# Shaping a minibinder against an alpha/beta hydrolase-like domain

Our target is a KANL3/Tex30 alpha/beta hydrolase-like domain-containing protein from Actinomycetota: MSVALVEQPWRVAGKRLAPAPKTLDVGWRGLWPALAKPGLPVIAGGRSAGARVACRTATELGAVAVLALSFPLHPPGRPEKSRADELLGAGVPTLVVQGGNDPFGKPEEFPEGPYGLVEVPYGDHGFAVPKRAPLGQEEALTVLTDGVVEWIASLG

Our starting binder has 90 residues: MRLYVRATLYQDEDDPGEFAVVVSNEAASEDDPDYGKVLVIIVPAADVLDKSDADVKRFLRALLRRRGFGFDDDDEDDAFSFVAWRRLPR

The two are predicted to dock like this:
């Protein structure tokens, strides 16, 4: 089983802006044949915008599962602009790993659906944990890695 | 006592003219009255779009300073994600 992570650069020719969602999907579709070439089952994954790409394209590309890191459920401060339909519609086994203090959507904001959810306590959108938290940064990352490993094992 | 926060500039993926600064509370203990609070400040595109890193950094720091935040004299590698503080009474 292979894991392929969507990696979309934010800067192109000196620009800081993220590409439009359609542009990200086109880029991912172009990369997929090389990622799938070994013939092993592929888990499509990504963080933030990349998690959305993975969810939107998993079924069409033949990914066996989706690993969504810091899924941006909504823009900060705009919970009515939900992207839950992309997550709910992934069409394959899906795990969300979400920081407990993520401004793009806390774990309790996520709707029930056909996906698992691992909370990284106190983590922000990048899984950074505040220095004054009762859980250290290394311990928080262990929650993430243990949750992912258990989930991957459950796929088999 | 200084309460440290992280401020990050985000662009909306779906509405590319919308920008916001998200200020995350670094006081992560549930005993803190500000635990879990997030300040979101809508930022005009004209102040960030096609601006240099230095101009964006200057603008965002000015925006937070007007809201009572201060800054330590430390590493400033990223104009779009940085640490600030606010003073709390004891």
């Amino acid at each position: 089983m292979s894991v392929a992570l969507v990696e979309q650069p934010w800067r192109v020719a000196g620009k800081r802006l993220a590409p439009a969602p359609k542009t990200l999907d086109v880029g991912w579709r172009g990369l997929w044949p090389a990622l799938a070439k070994p013939g092993l089952p592929v888990i499509a994954g990504g963080r933030s915008a990349g998690a959305r790409v993975a969810c939107r394209t998993a079924t069409e590309l033949g990914a066996v599962a989706v690993l969504a890191l810091s899924f941006p459920l909504h823009p900060p401060g705009r919970p009515e602009k939900s992207r839950a339909d992309e997550l709910l519609g992934a069409g394959v086994p899906t795990l969300v790993v979400q920081g407990g203090n993520d401004p793009f959507g806390k774990p309790e904001e996520f709707p029930e659906g056909p996906y698992g959810l691992v909370e990284v306590p106190y983590g922000d959108h990048g899984f950074a944990v505040p220095k004054r938290a009762p859980l250290g940064q290394e311990e928080a990352l262990t929650v993430l890695t243990d949750g992912v490993v258990e989930w991957i094992a459950s796929l088999g | 006592m200084r309460l440290y926060v992280r401020a990050t500039l985000y662009q909306d993926e779906d509405d590319p003219g919308e920008f916001a600064v998200v200020v995350s509370n670094e006081a992560a203990s549930e005993d803190d009255p500000d635990y879990g609070k997030v300040l979101v400040i809508i930022v005009p595109a004209a102040d960030v779009l096609d601006k240099s890193d230095a101009d964006v950094k200057r603008f965002l720091r000015a925006l937070l300073r007007r809201r009572g935040f201060g800054f330590d004299d430390d590493d400033e590698d990223d104009a779009f994600s940085f640490v600030a503080w606010r003073r709390l009474p004891r």

The site is mostly loops. The target offers positive charges at Arg16, Arg52, Arg78, Lys81 and Arg83, and rings at Pro75, Pro76, Pro103, Phe104, Tyr122 and Pro130. Every structure and outcome here is a computed prediction, with no assay behind it.

Each trial alters the running best, initially the starting binder, and is compared with it. Substitutions are always in the binder, and the residues they touch are the target's.

## 1. Y10K + D12E + D53H

We begin with three binder residues: Tyr10 rests on the target's Phe104 and His125, Asp12 touches Pro75 and pairs with Lys81 and Arg83, and Asp53 pairs with Arg16. Predicted affinity decreases sharply. No reliable pose emerges, so we can only suspect the lost aromatic ring or disturbed charge pairs.

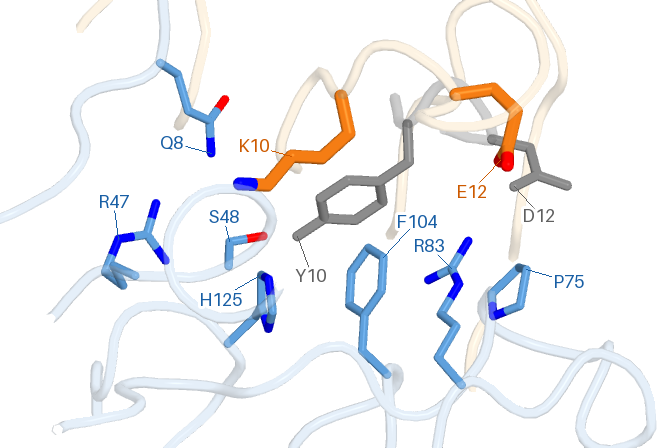
D12E and Y10K near the target's Pro75, Arg83, Phe104 and His125, with old side chains gray, new ones orange and target residues blue. Dashes in these pictures mark polar contacts in a single prediction; the text goes by what most predictions agree on, which may be fewer bonds.

## 2. A28P + Y35F

In the binder's loops, Ala28 lies against the target's Pro130 and Ala133, and Tyr35 against Tyr122. The modelled interface improves greatly, and this becomes the running best.

Phe35 keeps the Tyr122 contact, while Pro28 only grazes Arg132, Ala133 and Pro134. The pose shifts, giving up salt bridges to Lys81 but bringing binder Tyr10, Ala20 and Val40 against the target's Pro103, Pro76 and Gly77, respectively. Proline may stiffen the loop favorably, though both substitutions could contribute.

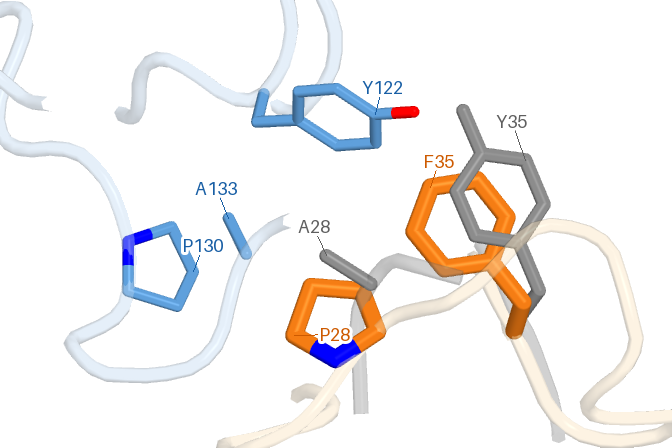
A28P and Y35F with the target's Tyr122, Pro130 and Ala133.

## 3. E13L + P28L + F35R

Binder Glu13 touches the target's Ala49 and pairs with Arg52, Pro28 skims the loop around Ala133, and Phe35 meets Tyr122. These substitutions are expected to hurt badly. Leu13 reaches Trp10 and Ala49, and Leu28 reaches Tyr122 and Pro130, but Arg35 finds no lasting partner. The new packing apparently cannot replace a salt bridge and an aromatic contact.

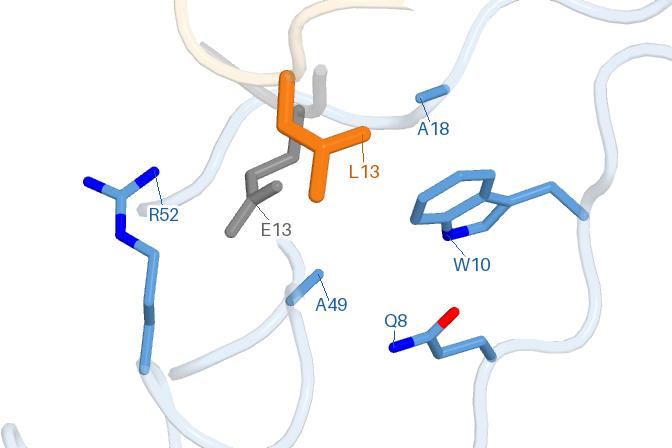
E13L beside the target's Trp10, Ala49 and Arg52.

## 4. T8L + F35T + V56D

Binder Thr8 and Val56 have no stable partners, while Phe35 leans on the target's Tyr122. Predicted affinity decreases. Asp56 gains a salt bridge to Arg16 and Leu8 brushes Asp124, but Thr35 loses Tyr122. That loss may be responsible, as may putting a charge in place of a helix valine.

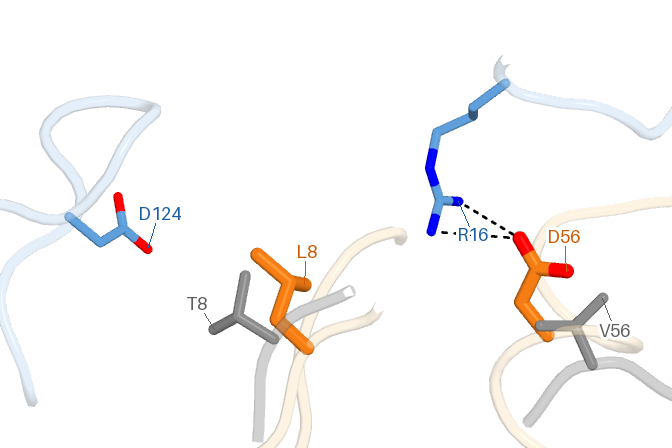
V56D and T8L with the target's Arg16 and Asp124, the old binder overlaid on the new pose.

## 5. A20S

Ala20, on the binder's second strand, sits against the target's Pro76. With serine, the modelled interface deteriorates. Ser20 hardly reaches the proline, and the pose shifts, restoring salt bridges to Lys81 but pulling binder Tyr10 off the target's Pro103 and His125. A hydroxyl probably suits this nonpolar spot less than a plain methyl.

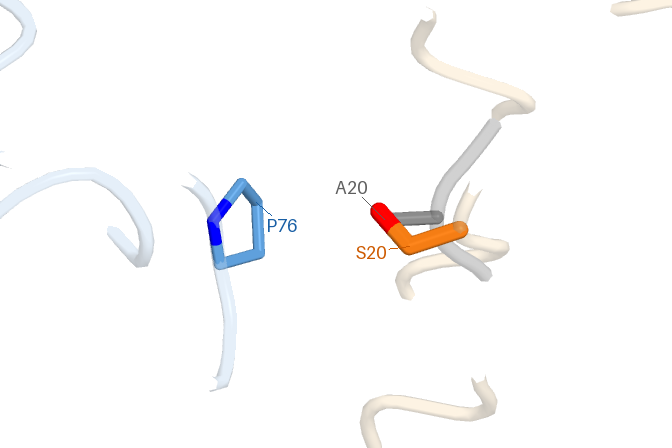
A20S next to the target's Pro76.

## 6. V38Q

Binder Val38 sits in a loop without a consistent target contact. Glutamine is expected to help, and we carry it forward. Gln38 hydrogen-bonds to the backbone of the target's Asn101 and lies against Pro103. Its extra length and amide tip seem to bridge a gap that valine cannot.

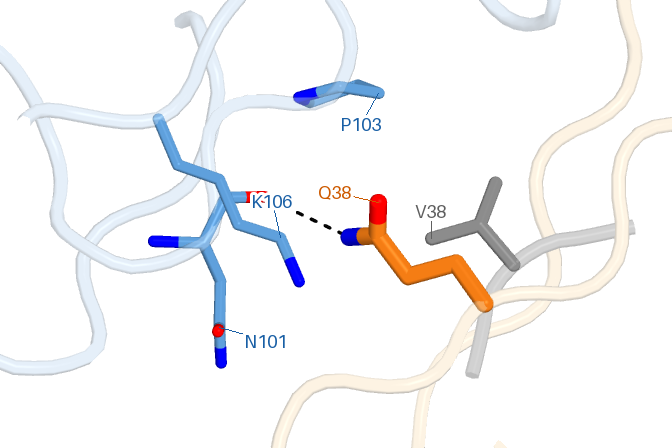
V38Q with the target's Asn101, Pro103 and Lys106.

## 7. E26K + Q38E + D53T

Binder Glu26 rests on the target's Pro130, Gln38 engages Asn101 and Pro103, and Asp53 pairs with Arg16. We see a large decrease in predicted affinity. The pose shifts, Lys26 nearly leaves Pro130, and Thr53 loses Arg16. Glu38 pairs with Lys106 but drops the Asn101 bond, plausibly because a carboxylate cannot donate hydrogen bonds. Any of these could matter.

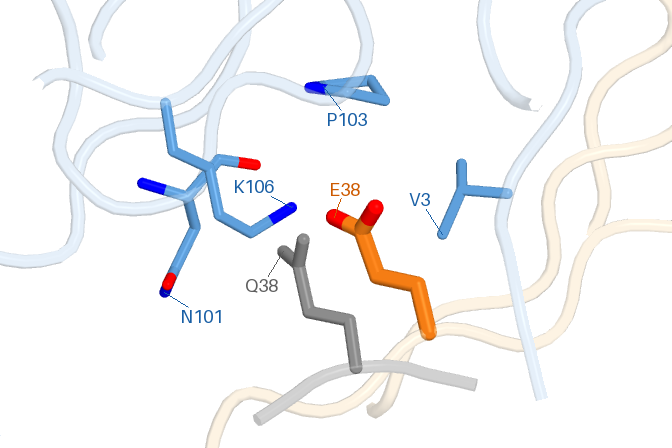
Q38E among the target's Asn101, Pro103 and Lys106.

## 8. E13Q

Now we take binder Glu13 alone, with its packing on the target's Ala49 and salt bridge to Arg52. Predicted affinity decreases. Gln13 touches Pro21 and Ala49 and still hydrogen-bonds to Arg52. Since the two side chains are nearly the same shape, the missing charge is the likely cause.

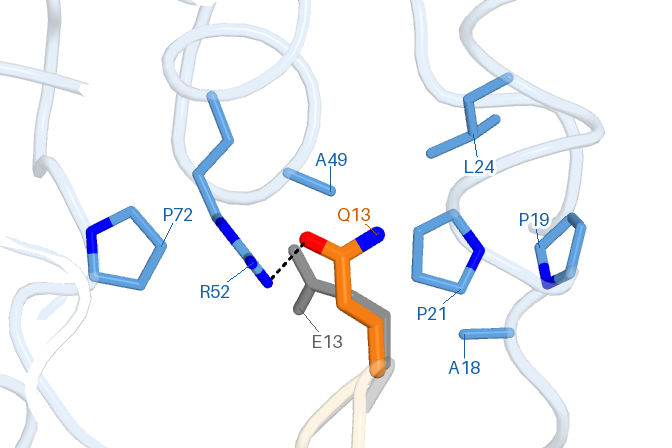
E13Q near the target's Pro21, Ala49 and Arg52.

## 9. Q11E + V22K + E26K

Binder Gln11 touches the target's Leu17 and hydrogen-bonds to the Ala18 backbone, Val22 contacts Pro76 and Pro103, and Glu26 meets Pro130. The modelled interface deteriorates severely, leaving no trustworthy pose. A lysine between two prolines is one plausible culprit, but we cannot separate the three substitutions.

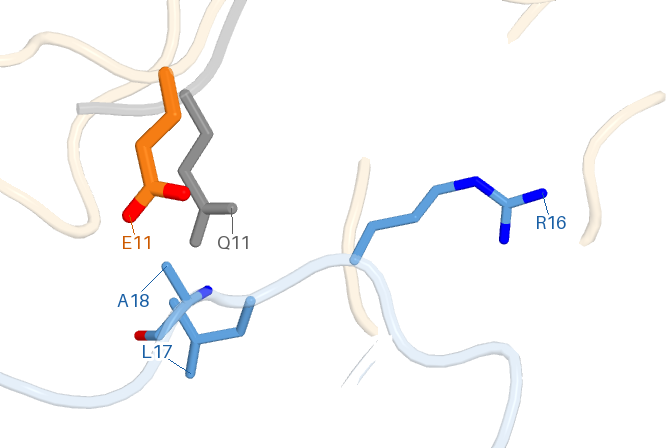
Q11E by the target's Arg16, Leu17 and Ala18, the variant overlaid on the earlier pose.

## 10. D12A

Binder Asp12 lies on the target's Pro75 and pairs with Arg83. Trimming it to alanine is expected to hurt. Ala12 keeps only a faint touch on Pro75, and binder Ala20 slips off the target's Pro76. The aspartate probably both supplies a charge and helps seat its neighbors.

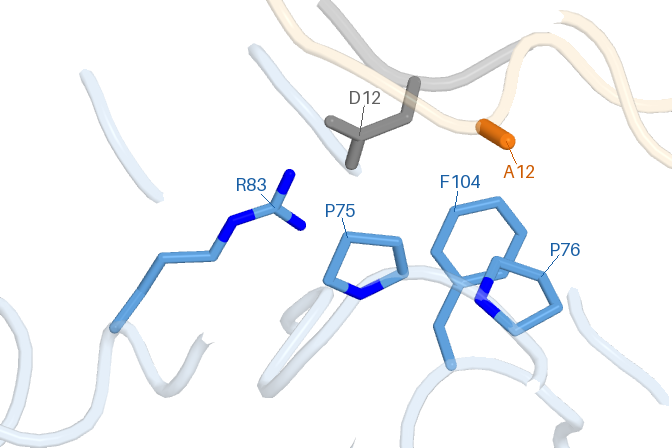
D12A with the target's Pro75, Arg83 and Phe104.

## 11. V40P

On the binder's third strand, Val40 covers the target's Pro76 and Gly77. Predicted affinity decreases steeply. Pro40 retains only Gly77, and binder Ala20 also loses the target's Pro76, despite new contacts elsewhere. Proline lacks the backbone NH used in strand pairing, so it may distort the sheet.

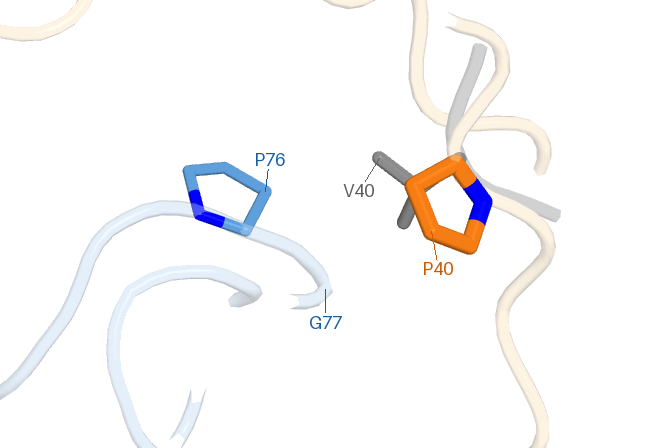
V40P against the target's Pro76 and Gly77.

## 12. D14Y + F80Y

Binder Asp14 pairs with the target's Arg52 and Arg83, and Phe80 lies along Arg16. Here the modelled interface deteriorates. Tyr80 adds a hydrogen bond to Arg16, but Tyr14 merely brushes Arg83. The lost salt bridges likely outweigh that gain.

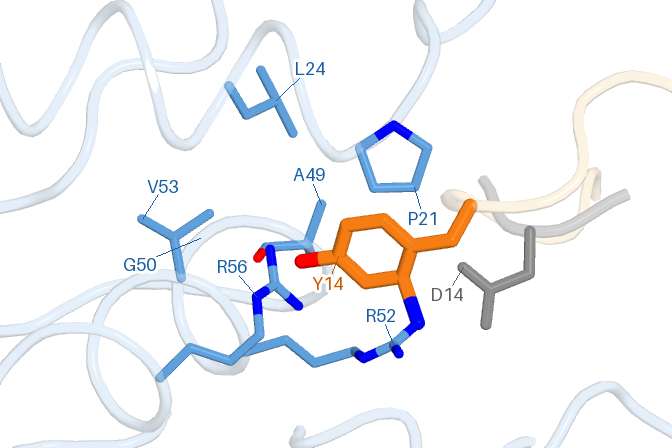
D14Y near the target's Pro21, Ala49 and Arg52.

## 13. E18L + K37A + Q38I

Binder Glu18 pairs with the target's Arg78, Lys37 grazes Lys106, and Gln38 meets Asn101 and Pro103. This combination is expected to hurt greatly. There is no dependable pose to inspect, though neither leucine nor isoleucine could make the polar bonds of the side chain it replaces.

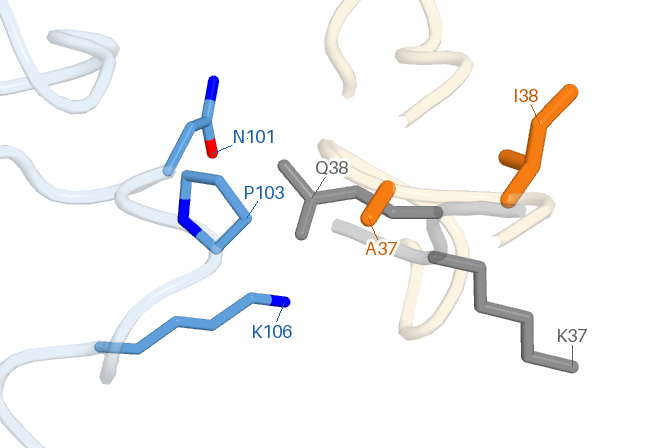
Q38I and K37A with the target's Asn101, Pro103 and Lys106.

## 14. P28T

In the running best, binder Pro28 now nestles against the target's Tyr122, Pro130 and Ala133. Threonine brings a large decrease in predicted affinity. Thr28 keeps Pro130 and Ala133 and even hydrogen-bonds to the Arg132 backbone, but leaves Tyr122. Those contacts hardly explain so large a drop, which suggests that proline's rigidity matters.

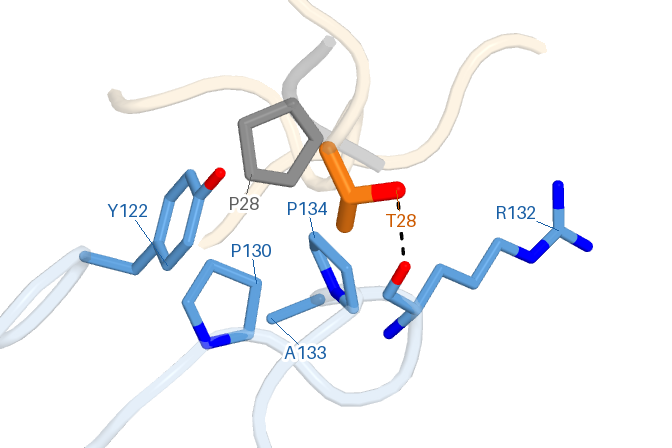
P28T among the target's Tyr122, Pro130, Arg132 and Ala133.

## 15. D12Y + D14Y

Binder Asp12 and Asp14 both pair with the target's Arg83, and Asp14 also with Arg52. The modelled interface deteriorates dramatically. Tyr12 spreads over Pro75, Pro76 and Arg78, bonding to the Pro76 backbone, and Tyr14 finds Pro21. Added surface seems a poor substitute for charge beside these arginines.

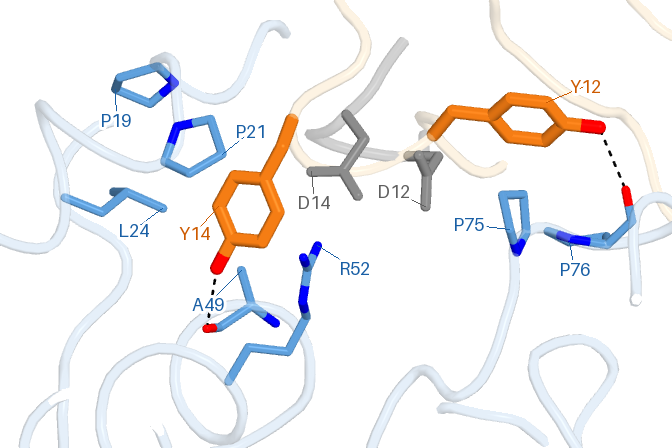
D14Y and D12Y with the target's Pro21, Arg52, Pro75 and Pro76.

## 16. E30R + L49F

Binder Glu30 hydrogen-bonds to the target's Tyr122, and Leu49 just reaches Leu17. Predicted affinity is essentially unchanged, so the running best stands. Phe49 settles onto Leu17, while Arg30 only skims Glu119 and Tyr122. The effects may cancel, or both may be small.

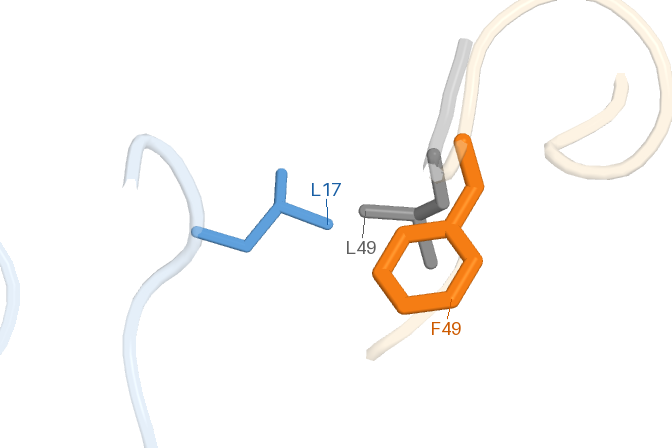
L49F beside the target's Leu17.

## 17. D15E + I42H + R87E

Binder Asp15 has a glancing contact with the target's Lys81, Ile42 grazes Pro76 and Arg78, and Arg87 has no regular partner. Predicted affinity increases, and all three substitutions join the running best.

Glu15 lies on Pro75 and pairs with Lys81, presumably thanks to its longer reach. His42 hydrogen-bonds to the Pro76 backbone and rests on Gly77 and Arg78. Glu87 makes no lasting contact, though its charge may suit this basic site. We cannot credit any one alone.

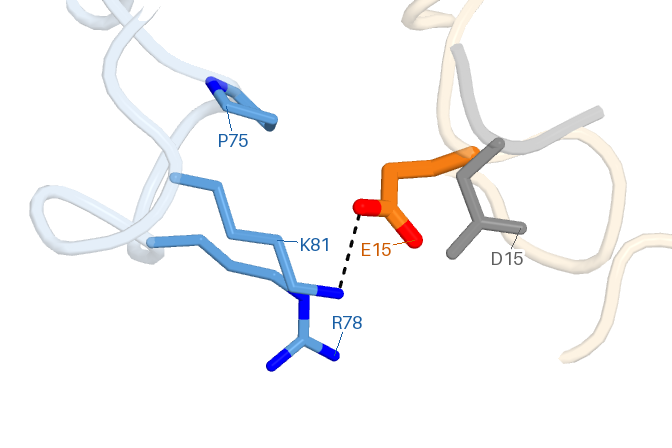
D15E with the target's Pro75, Arg78 and Lys81.

## 18. A84P + L88S + P89Q

Binder Ala84 and Leu88, on the fourth strand, and Pro89 just beyond have no persistent target contacts. Changing them is expected to hurt. The replacements find no partners either, yet binder Gln38 loses the target's Pro103. The effect is probably indirect, perhaps from proline disturbing the strand.

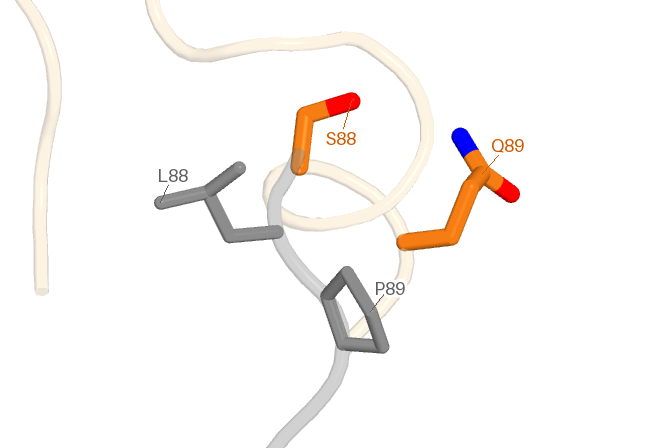
P89Q and L88S, the old binder overlaid on the new pose, with no target residue close enough to draw.

## What this target wants

The best design comes from trial 17 and carries D15E + A28P + Y35F + V38Q + I42H + R87E. Its modelled interface is confident, and its predicted affinity is far above the start's.

Its sequence is: MRLYVRATLYQDEDEPGEFAVVVSNEAPSEDDPDFGKQLVIHVPAADVLDKSDADVKRFLRALLRRRGFGFDDDDEDDAFSFVAWRELPR

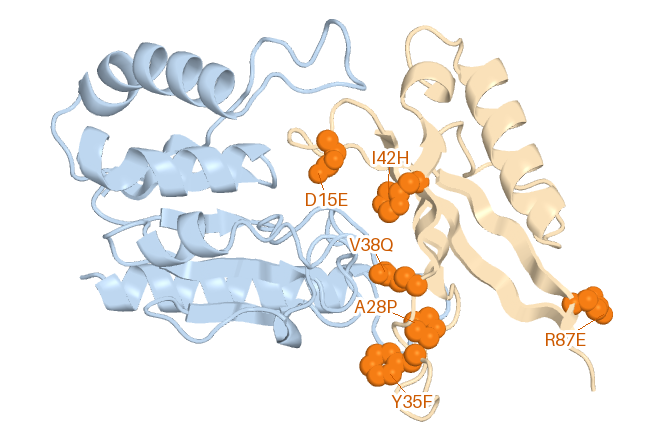
The final complex, with the target pale blue, the binder pale orange and side chains that differ from the start as orange spheres.

The predictions favor an acidic binder loop facing the target's positive charges: Asp12, Glu13 and Asp14 toward Arg52 and Arg83, and Glu15 toward Lys81. Single substitutions support the charges at 12 and 13 most directly. Binder Glu18 and Asp53 add pairs with the target's Arg78 and Arg16.

Against the target's Pro76 and Pro103, they favor compact nonpolar side chains, namely binder Ala20, Val22 and Val40. They also favor proline at binder position 28 and a glutamine at 38 that can reach the target's Asn101 backbone. The rings of binder Tyr10 and Phe35 and the hydrogen bond of His42 look useful too, though none is tested alone.

Finally, the predictions argue against trading those acids for neutral bulk, putting polar groups on the proline patch, or placing proline within the binder's strands. A new contact seldom appears to pay for breaking one that already fits.